# Mutating an antibody Fv against a bacterial thioredoxin family protein

An aspartate in a loop of the target, a bacterial thioredoxin family protein, meets the starting antibody through a salt bridge, hydrogen bonds and packing. Flanking it are acidic helical residues. Every structure and binding outcome here is a prediction, with no experiment behind it.

Target: MNKNKLRIELLLASPPTGKCQKLLNMVESIKDEVDRDVKLDVYFAGSSNTKTPSEGYKKAVRSKRIRIPASFVNGEKFSEKKIPKKEDFINKISQY

Starting Fv: VH: EVQLVESGGGLVQPGGSLRLSCAASGFTISGRLMTWVRQAPGKGLEWVSVIYGRGNTYYADSVKGRFTISRHNSKNTLFLQMNSLRAEDTAVYYCARMGVNPESHVWGQGTTVTVSS VL: DIQMTQSPSSLSASVGDRVTITCRASQSILQLLNWYQQKPGKAPKLLIFAASKLLTGAPSRFSGSGSGTDFTLTISSLQPEDFATYYCQQYYSSGSYTFGQGTKLEIK

Predicted structure:
């Protein structure tokens, strides 16, 4: 079954302030504009995660080199530390 | 079957008003990106307006201030209110779903608006 | 607004020909570009999305390329059913989905 679903995973500080809040706000705006069934999973650094992360997320976090804020699109790391431009994020989404 | 059906076109005098409707079936328009696109006789496609899932609206400069896009979720219907109509608004008007996801793209067959004395 | 300029405006070609249509954006749109086919009296149909990705079910003779400002639609071996008007469209800017003026492809 071809699905219109898209998974976005974010790794943020708790509580999200500064860059982390900015990325979260950007992703909420993107969800409104892309006309997709978006599953947004937000993970907080240093906290237990009760959801099942993607394999790409687990690999990246296991390496201990990932810097926050970080984003993943369908399990593929897209950004870390720096906030991507909204248009670049949408461009990445369009490839799925 | 996913379908969009436009209605409400017709002949109207310059300065007049019309309201176009677009009835959707096979999906719900609530929360979806919906657009209006027009095509003047013998001319190319022109984007007119978009409404995003949470209700933000945008318009082409040529229609800004005169046209209003809206939807009625319980009727599953998109609208285009057209005021202060001009001869250059004469076109076939299509409603369409055309977000970033290509698999959800769907177009209606259009309704004709003619603005003439 | 981002302006989209297509070349040529019209084109005559024979069945079996390789056809190339170009689209230029007034600023970078990354790969956020669609190609549509429209036959007379019909609504447009999406062929290519994200500049180069072929919609499921579209004929493999259609391909797209480009990034930034310059984009190309190619038909590798023209078929009788390919005579139509083709439009590019950008979806880079939130709330602006402008089309090129179209390229009419006619039988020679």
């Amino acid at each position: 079954m071809n699905k219109n679903k898209l998974r976005i995973e974010l790794l943020l500080a708790s509580p999200p302030t500064g860059k982390c809040q900015k990325l979260l706000n950007m992703v909420e705006s993107i969800k409104d504009e892309v006309d997709r069934d978006v599953k947004l999973d937000v993970y907080f650094a240093g906290s237990s995660n009760t959801k099942t992360p993607s394999e790409g997320y687990k690999k990246a976090v296991r390496s201990k080199r990932i810097r926050i804020p970080a984003s993943f699109v369908n399990g593929e790391k897209f950004s870390e530390k720096k906030i991507p431009k909204k248009e670049d994020f949408i461009n990445k989404i369009s490839q799925y | 079957e996913v379908q969009l059906v436009e209605s409400g076109g017709g002949l109207v005098q310059p300065g007049g008003s019309l309201r176009l409707s677009c009835a959707a079936s096979g999906f719900t328009i609530s929360g979806r990106l919906m657009t209006w696109v027009r095509q003047a006789p013998g001319k190319g496609l022109e984007w007119v307006s978009v409404i995003y899932g949470r209700g933000n609206t945008y318009y082409a400069d040529s229609v800004k201030g005169r046209f209003t896009i809206s939807r009625h979720n319980s009727k599953n219907t998109l609208f285009l209110q057209m005021n202060s109509l001009r001869a250059e608004d004469t076109a076939v008007y299509y409603c369409a779903r055309m977000g970033v996801n290509p698999e959800s793209h769907v177009w209606g067959q259009g309704t004709t608006v003619t603005v003439s004395s | 607004d981002i302006q989209m300029t297509q070349s040529p405006s019209s084109l005559s070609a024979s069945v079996g020909d390789r056809v190339t249509i170009t689209c230029r954006a007034s600023q970078s749109i990354l790969q956020l570009l669609n190609w549509y086919q429209q036959k007379p009296g019909k609504a447009p149909k999406l062929l290519i999305f994200a500049a180069s990705k072929l919609l499921t079910g579209a004929p493999s003779r259609f391909s797209g390329s480009g990034s930034g400002t310059d984009f190309t639609l190619t038909i590798s071996s023209l078929q009788p059913e390919d005579f139509a008007t083709y439009y590019c469209q950008q979806y880079y800017s939130s709330g602006s989905y402008t089309f090129g003026q179209g390229t009419k492809l006619e039988i020679k």

Numbering is sequential along each chain. Residues labelled heavy-chain or light-chain, and all mutations, belong to the antibody.

## Heavy-chain p.Arg54His, light-chain p.Leu32His

Heavy-chain Arg54 packs on target Asp32 and makes a backbone hydrogen bond to it; light-chain Leu32 packs on target Ile90 and Asn91. The predicted result is a large loss relative to the starting design. No reliable pose emerges. Polar histidine may be a poor partner for isoleucine.

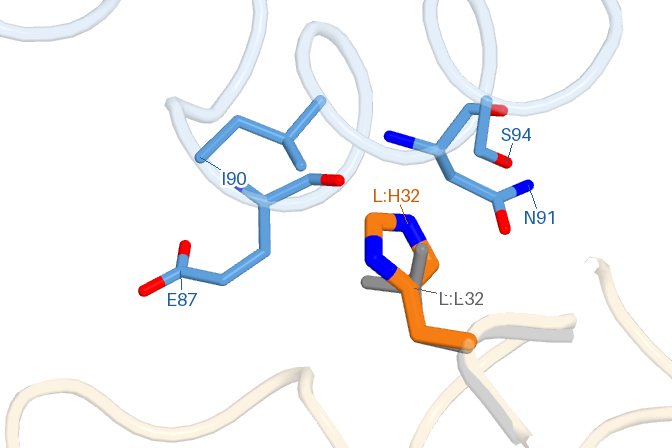
Light-chain p.Leu32His overlaid on the earlier pose near target Ile90 and Asn91, with the old side chain gray, the new orange and the target blue. Only one of the repeated predictions is pictured each time, with dashes for its possible hydrogen bonds; the text follows the consensus of the predictions, so the two can differ.

## Heavy-chain p.Gly31Ser and p.Arg54Ser

In the heavy chain, Gly31 has no steady contact, while Arg54 lies against target Asp32. The mutations leave a stronger predicted binder, now the working design. Ser54 keeps the backbone hydrogen bond and adds another to Asp32, which heavy-chain Tyr52 now also touches. A short hydroxyl donor plausibly suits this carboxylate, although Ser31, still without steady contact, could help indirectly.

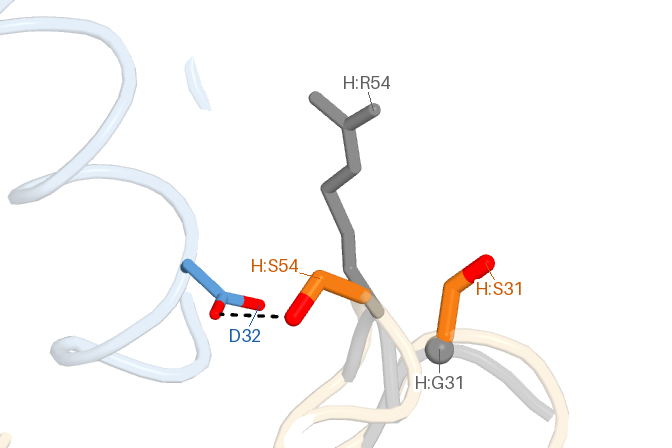
Heavy-chain p.Arg54Ser and p.Gly31Ser with target Asp32.

## Heavy-chain p.Arg32Lys and p.Leu33Tyr

Heavy-chain Arg32 forms a salt bridge with target Asp37; neighbouring Leu33 packs on target Asp35 and makes a backbone hydrogen bond to it. Predicted affinity diminishes versus the working design. Lys32 only grazes Asp35, and Tyr33 retains packing alone. Losing both polar links probably explains the decline.

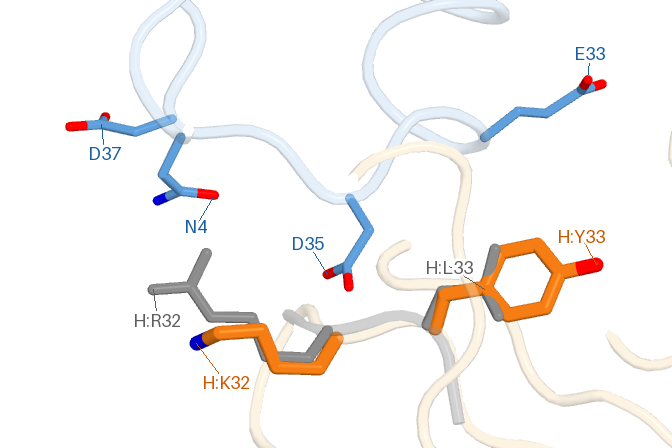
Heavy-chain p.Leu33Tyr and p.Arg32Lys with target Asp35 and Asp37.

## Heavy-chain p.Ser54Asn, light-chain p.Tyr92His

Heavy-chain Ser54 hydrogen-bonds to target Asp32, and light-chain Tyr92 rests on target Glu87. The pair is predicted to weaken binding sharply. With no dependable pose, altered donor geometry and a smaller ring are both possible causes.

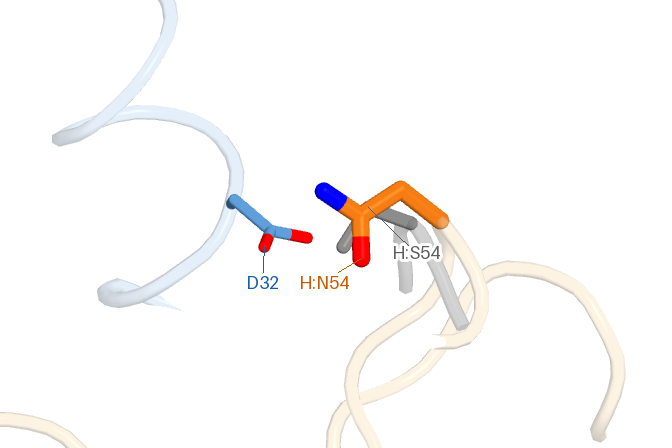
Heavy-chain p.Ser54Asn overlaid on the earlier pose beside target Asp32.

## Heavy-chain p.Tyr52Ile, light-chain p.Leu30His

Heavy-chain Tyr52 packs on target Asp32 and Glu33; light-chain Leu30 spans target Glu87, Asp88 and Asn91. Modelled binding shows a large loss against the working design. The pose is unresolved, but both mutations plausibly reshape surfaces that fit the target's helices.

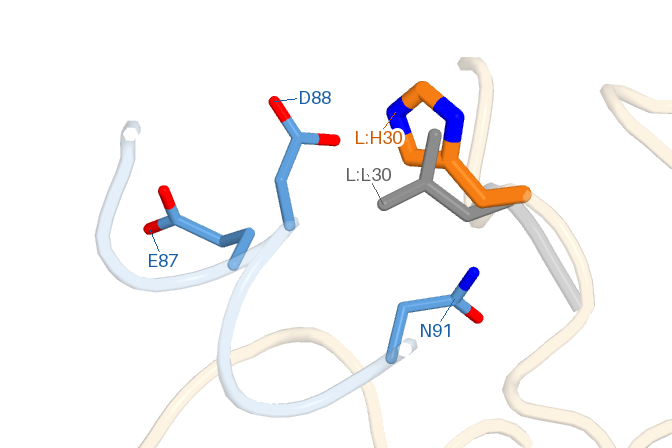
Light-chain p.Leu30His overlaid on the earlier pose near target Glu87, Asp88 and Asn91.

## Light-chain p.Leu32Trp and p.Ala50Trp

Light-chain Leu32 touches target Ile90 and Asn91, and light-chain Ala50 touches Ser94 on the same helix. These mutations leave a much weaker predicted binder, without a trustworthy pose. Two indole rings may be too bulky here.

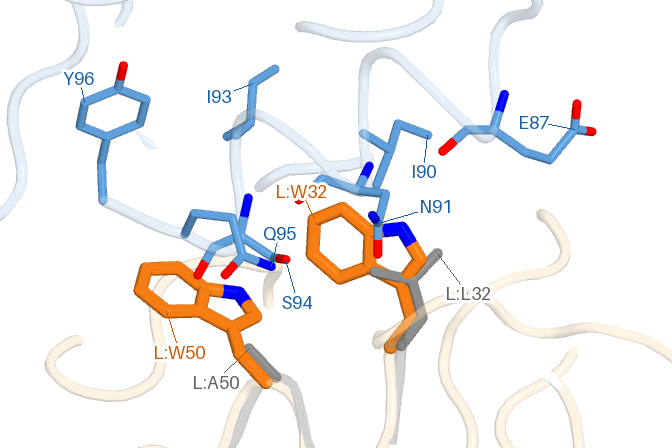
Light-chain p.Leu32Trp and p.Ala50Trp overlaid on the earlier pose near target Ile90, Asn91 and Ser94.

## Heavy-chain p.Asn101Trp, light-chain p.Lys53Gln

Heavy-chain Asn101 hydrogen-bonds to target Asn4 and packs on Arg36; light-chain Lys53 lies against target Gln95. Computed affinity falls steeply, and placement becomes uncertain. Tryptophan may not fit where a compact amide does, though the lost lysine could also matter.

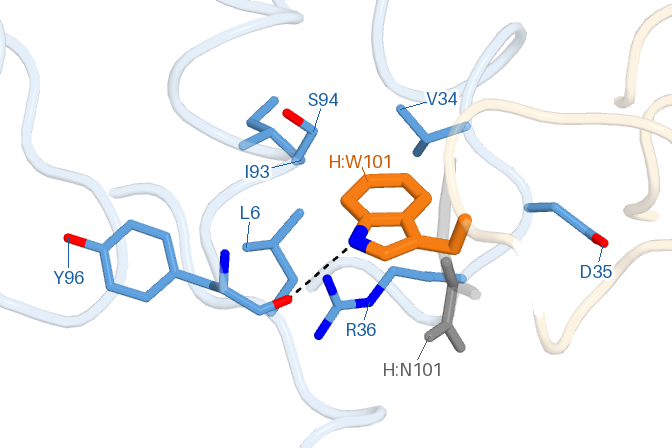
Heavy-chain p.Asn101Trp with target Val34, Asp35 and Arg36.

## Heavy-chain p.Arg97Glu, light-chain p.Leu30Asn

Heavy-chain Arg97 forms a salt bridge with target Asp35, while light-chain Leu30 covers target Glu87, Asp88 and Asn91. The variant is predicted to bind far more weakly and has no settled pose. Glutamate would likely repel Asp35, and asparagine offers less nonpolar surface than leucine.

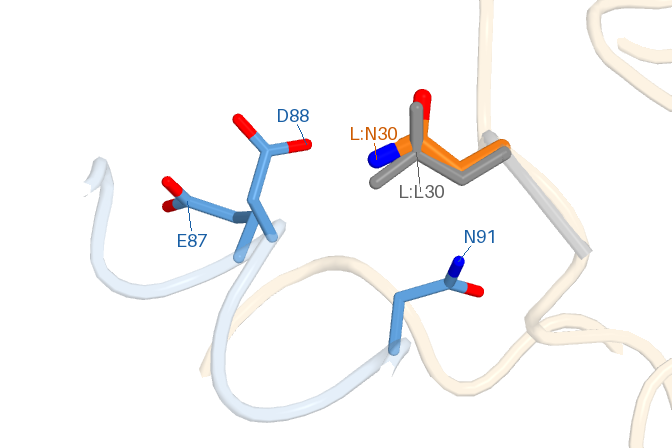
Light-chain p.Leu30Asn overlaid on the earlier pose near target Glu87, Asp88 and Asn91.

## Heavy-chain p.Arg32Lys, light-chain p.Leu30Ser

Heavy-chain Arg32 pairs with target Asp37, and light-chain Leu30 packs on the helix bearing target Glu87. The prediction is a large loss, with no credible pose. Lysine already failed to keep that salt bridge, and serine probably sacrifices packing too.

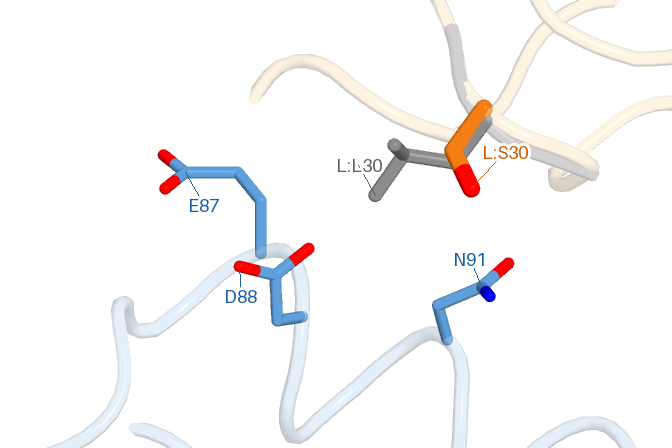
Light-chain p.Leu30Ser overlaid on the earlier pose near target Glu87, Asp88 and Asn91.

## Light-chain p.Tyr92Phe and p.Ser94Val

Light-chain Tyr92 packs on target Glu87; light-chain Ser94 hydrogen-bonds to target Glu33. The mutations leave a far weaker modelled binder that cannot be placed reliably. Each removes a hydroxyl near an acidic residue, and valine's side chain cannot replace serine's hydrogen bond, a plausible cause.

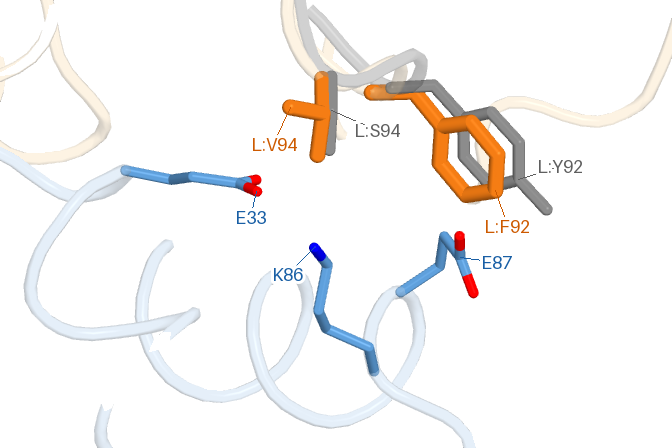
Light-chain p.Ser94Val and p.Tyr92Phe overlaid on the earlier pose near target Glu33, Lys86 and Glu87.

## Heavy-chain p.Glu103Tyr, light-chain p.Leu55Gln

Heavy-chain Glu103 just brushes target Lys3, and light-chain Leu55 has no steady contact. Predicted affinity improves greatly, and this becomes the working design. Tyr103 packs on target Lys3, Arg36 and Tyr96 and hydrogen-bonds to the Tyr96 backbone. Heavy-chain Val100 gains packing on target Ile90, and heavy-chain Asn101 engages target Asp35.

An aromatic ring suits the long stems of lysine and arginine. Since Gln55 makes no steady contact, tyrosine is the likelier contributor, though it is never tested alone.

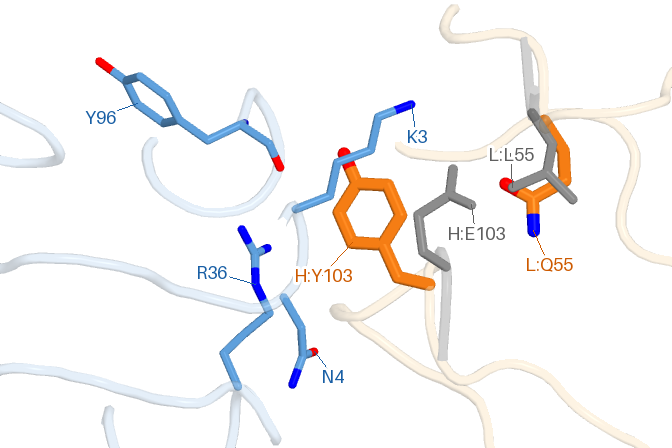
Heavy-chain p.Glu103Tyr and light-chain p.Leu55Gln with target Lys3, Arg36 and Tyr96.

## Heavy-chain p.Ser54Arg, light-chain p.Leu30Tyr

Heavy-chain Ser54 hydrogen-bonds to target Asp32; light-chain Leu30 packs on target Glu87, Asp88 and Asn91. The pair is predicted to weaken binding greatly. Yet Arg54 forms a salt bridge with Asp32, and Tyr30 keeps the packing while hydrogen-bonding to Asp88.

Serine's hydrogen bonds disappear, however, as does packing by heavy-chain Tyr52 on target Asp32 and heavy-chain Val100 on target Ile90 and Ser94. The larger side chains may gain local contacts at the expense of overall fit.

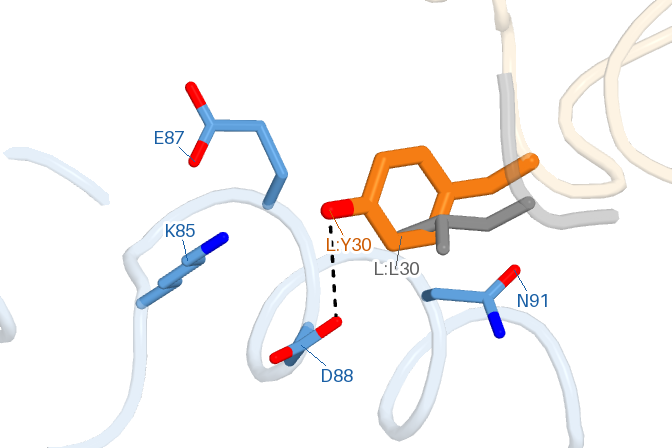
Light-chain p.Leu30Tyr with target Glu87, Asp88 and Asn91.

## Heavy-chain p.His105Tyr, light-chain p.Ser94Thr

Heavy-chain His105 has no steady contact; light-chain Ser94 hydrogen-bonds to target Glu33. The computed result is a gain, and both mutations enter the working design. Thr94 hydrogen-bonds to target Glu33 and Lys86 and packs on Glu33, suggesting that retaining the hydroxyl while adding a methyl helps. Tyr105 makes no steady contact but may act indirectly.

Heavy-chain Tyr103 also reaches target Asn4. Meanwhile, heavy-chain Val100 loses target Ile90 and Ser94, and heavy-chain Ser104 loses its hydrogen bond to target Asp35.

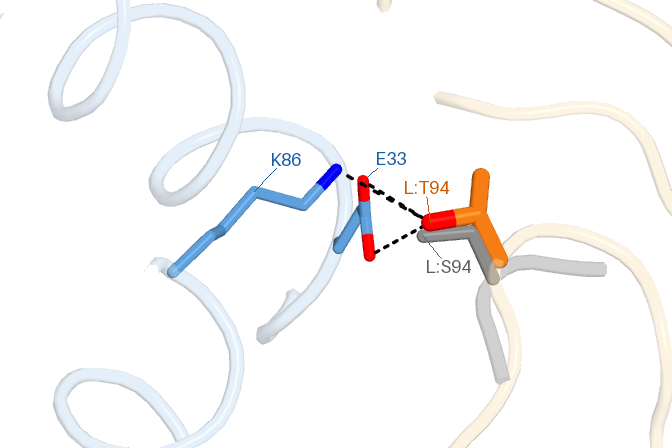
Light-chain p.Ser94Thr with target Glu33 and Lys86.

## Heavy-chain p.Ser54Asp and p.Asn56Tyr

Heavy-chain Ser54 hydrogen-bonds to target Asp32, which heavy-chain Asn56 scarcely reaches. The mutations leave a much weaker predicted binder with no convincing pose. Facing carboxylates probably repel, and tyrosine's bulk may add strain.

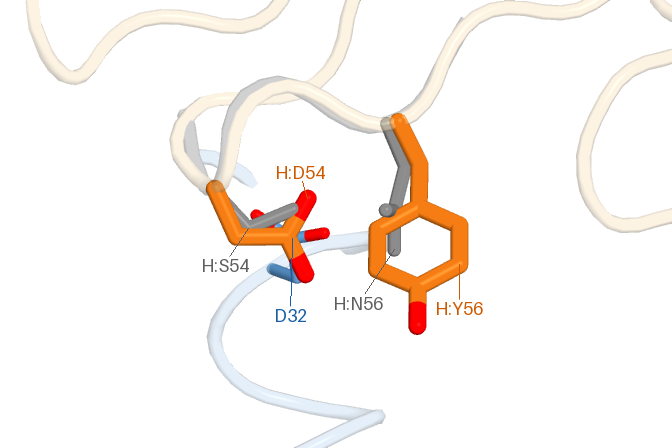
Heavy-chain p.Ser54Asp and p.Asn56Tyr overlaid on the earlier pose beside target Asp32.

## Heavy-chain p.Tyr52Phe and p.Asn101Arg

Heavy-chain Tyr52 packs on target Asp32 and Glu33. Heavy-chain Asn101 hydrogen-bonds to target Asn4 and the Asp35 backbone, and packs on Asp35 and Arg36. Expected affinity drops sharply, leaving the pose undetermined. Arginine may crowd this loop or repel Arg36; the missing tyrosine hydroxyl could also contribute.

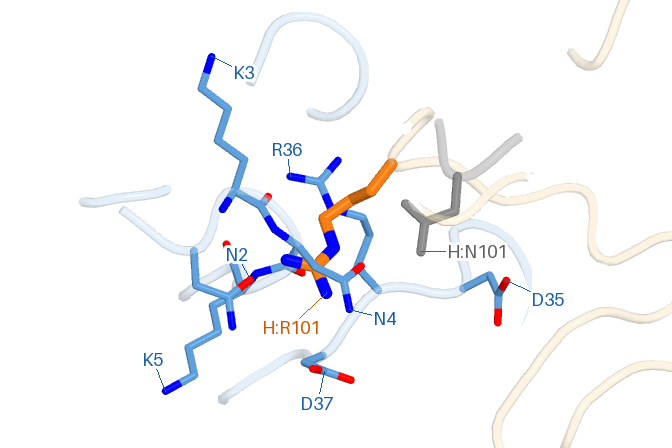
Heavy-chain p.Asn101Arg overlaid on the earlier pose near target Asn4, Asp35 and Arg36.

## What the target favors

The best design carries heavy-chain p.Gly31Ser, p.Arg54Ser, p.Glu103Tyr and p.His105Tyr with light-chain p.Leu55Gln and p.Ser94Thr. It is predicted to bind far better than the start, through a confidently modelled interface.

Final Fv: VH: EVQLVESGGGLVQPGGSLRLSCAASGFTISSRLMTWVRQAPGKGLEWVSVIYGSGNTYYADSVKGRFTISRHNSKNTLFLQMNSLRAEDTAVYYCARMGVNPYSYVWGQGTTVTVSS VL: DIQMTQSPSSLSASVGDRVTITCRASQSILQLLNWYQQKPGKAPKLLIFAASKLQTGAPSRFSGSGSGTDFTLTISSLQPEDFATYYCQQYYSTGSYTFGQGTKLEIK

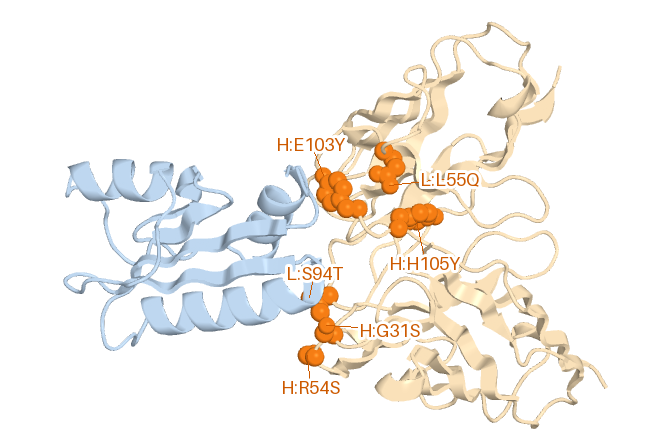
The final complex, with the target pale blue, the binder pale orange and side chains differing from the start as orange spheres.

Because mutations come in pairs, individual preferences remain inferences. The predictions favor heavy-chain Arg32 and Arg97 opposite target Asp37 and Asp35, with heavy-chain Leu33 and the compact amide of Asn101 also holding Asp35. They favor small hydroxyl residues, heavy-chain Ser54 and light-chain Thr94, at target Asp32 and Glu33. Tyrosines suit heavy-chain 52, light-chain 92 and heavy-chain 103, the last against target Lys3, Arg36 and Tyr96.

Along the target helix from Glu87 to Gln95, the predictions favor leucines at light-chain 30 and 32, beside the hydrogen-bonding Gln31. They disfavor polar or aromatic replacements for those leucines, bulk at heavy-chain 101 or light-chain 50, loss of the hydroxyl at light-chain 94, and acidic side chains facing the target's aspartates.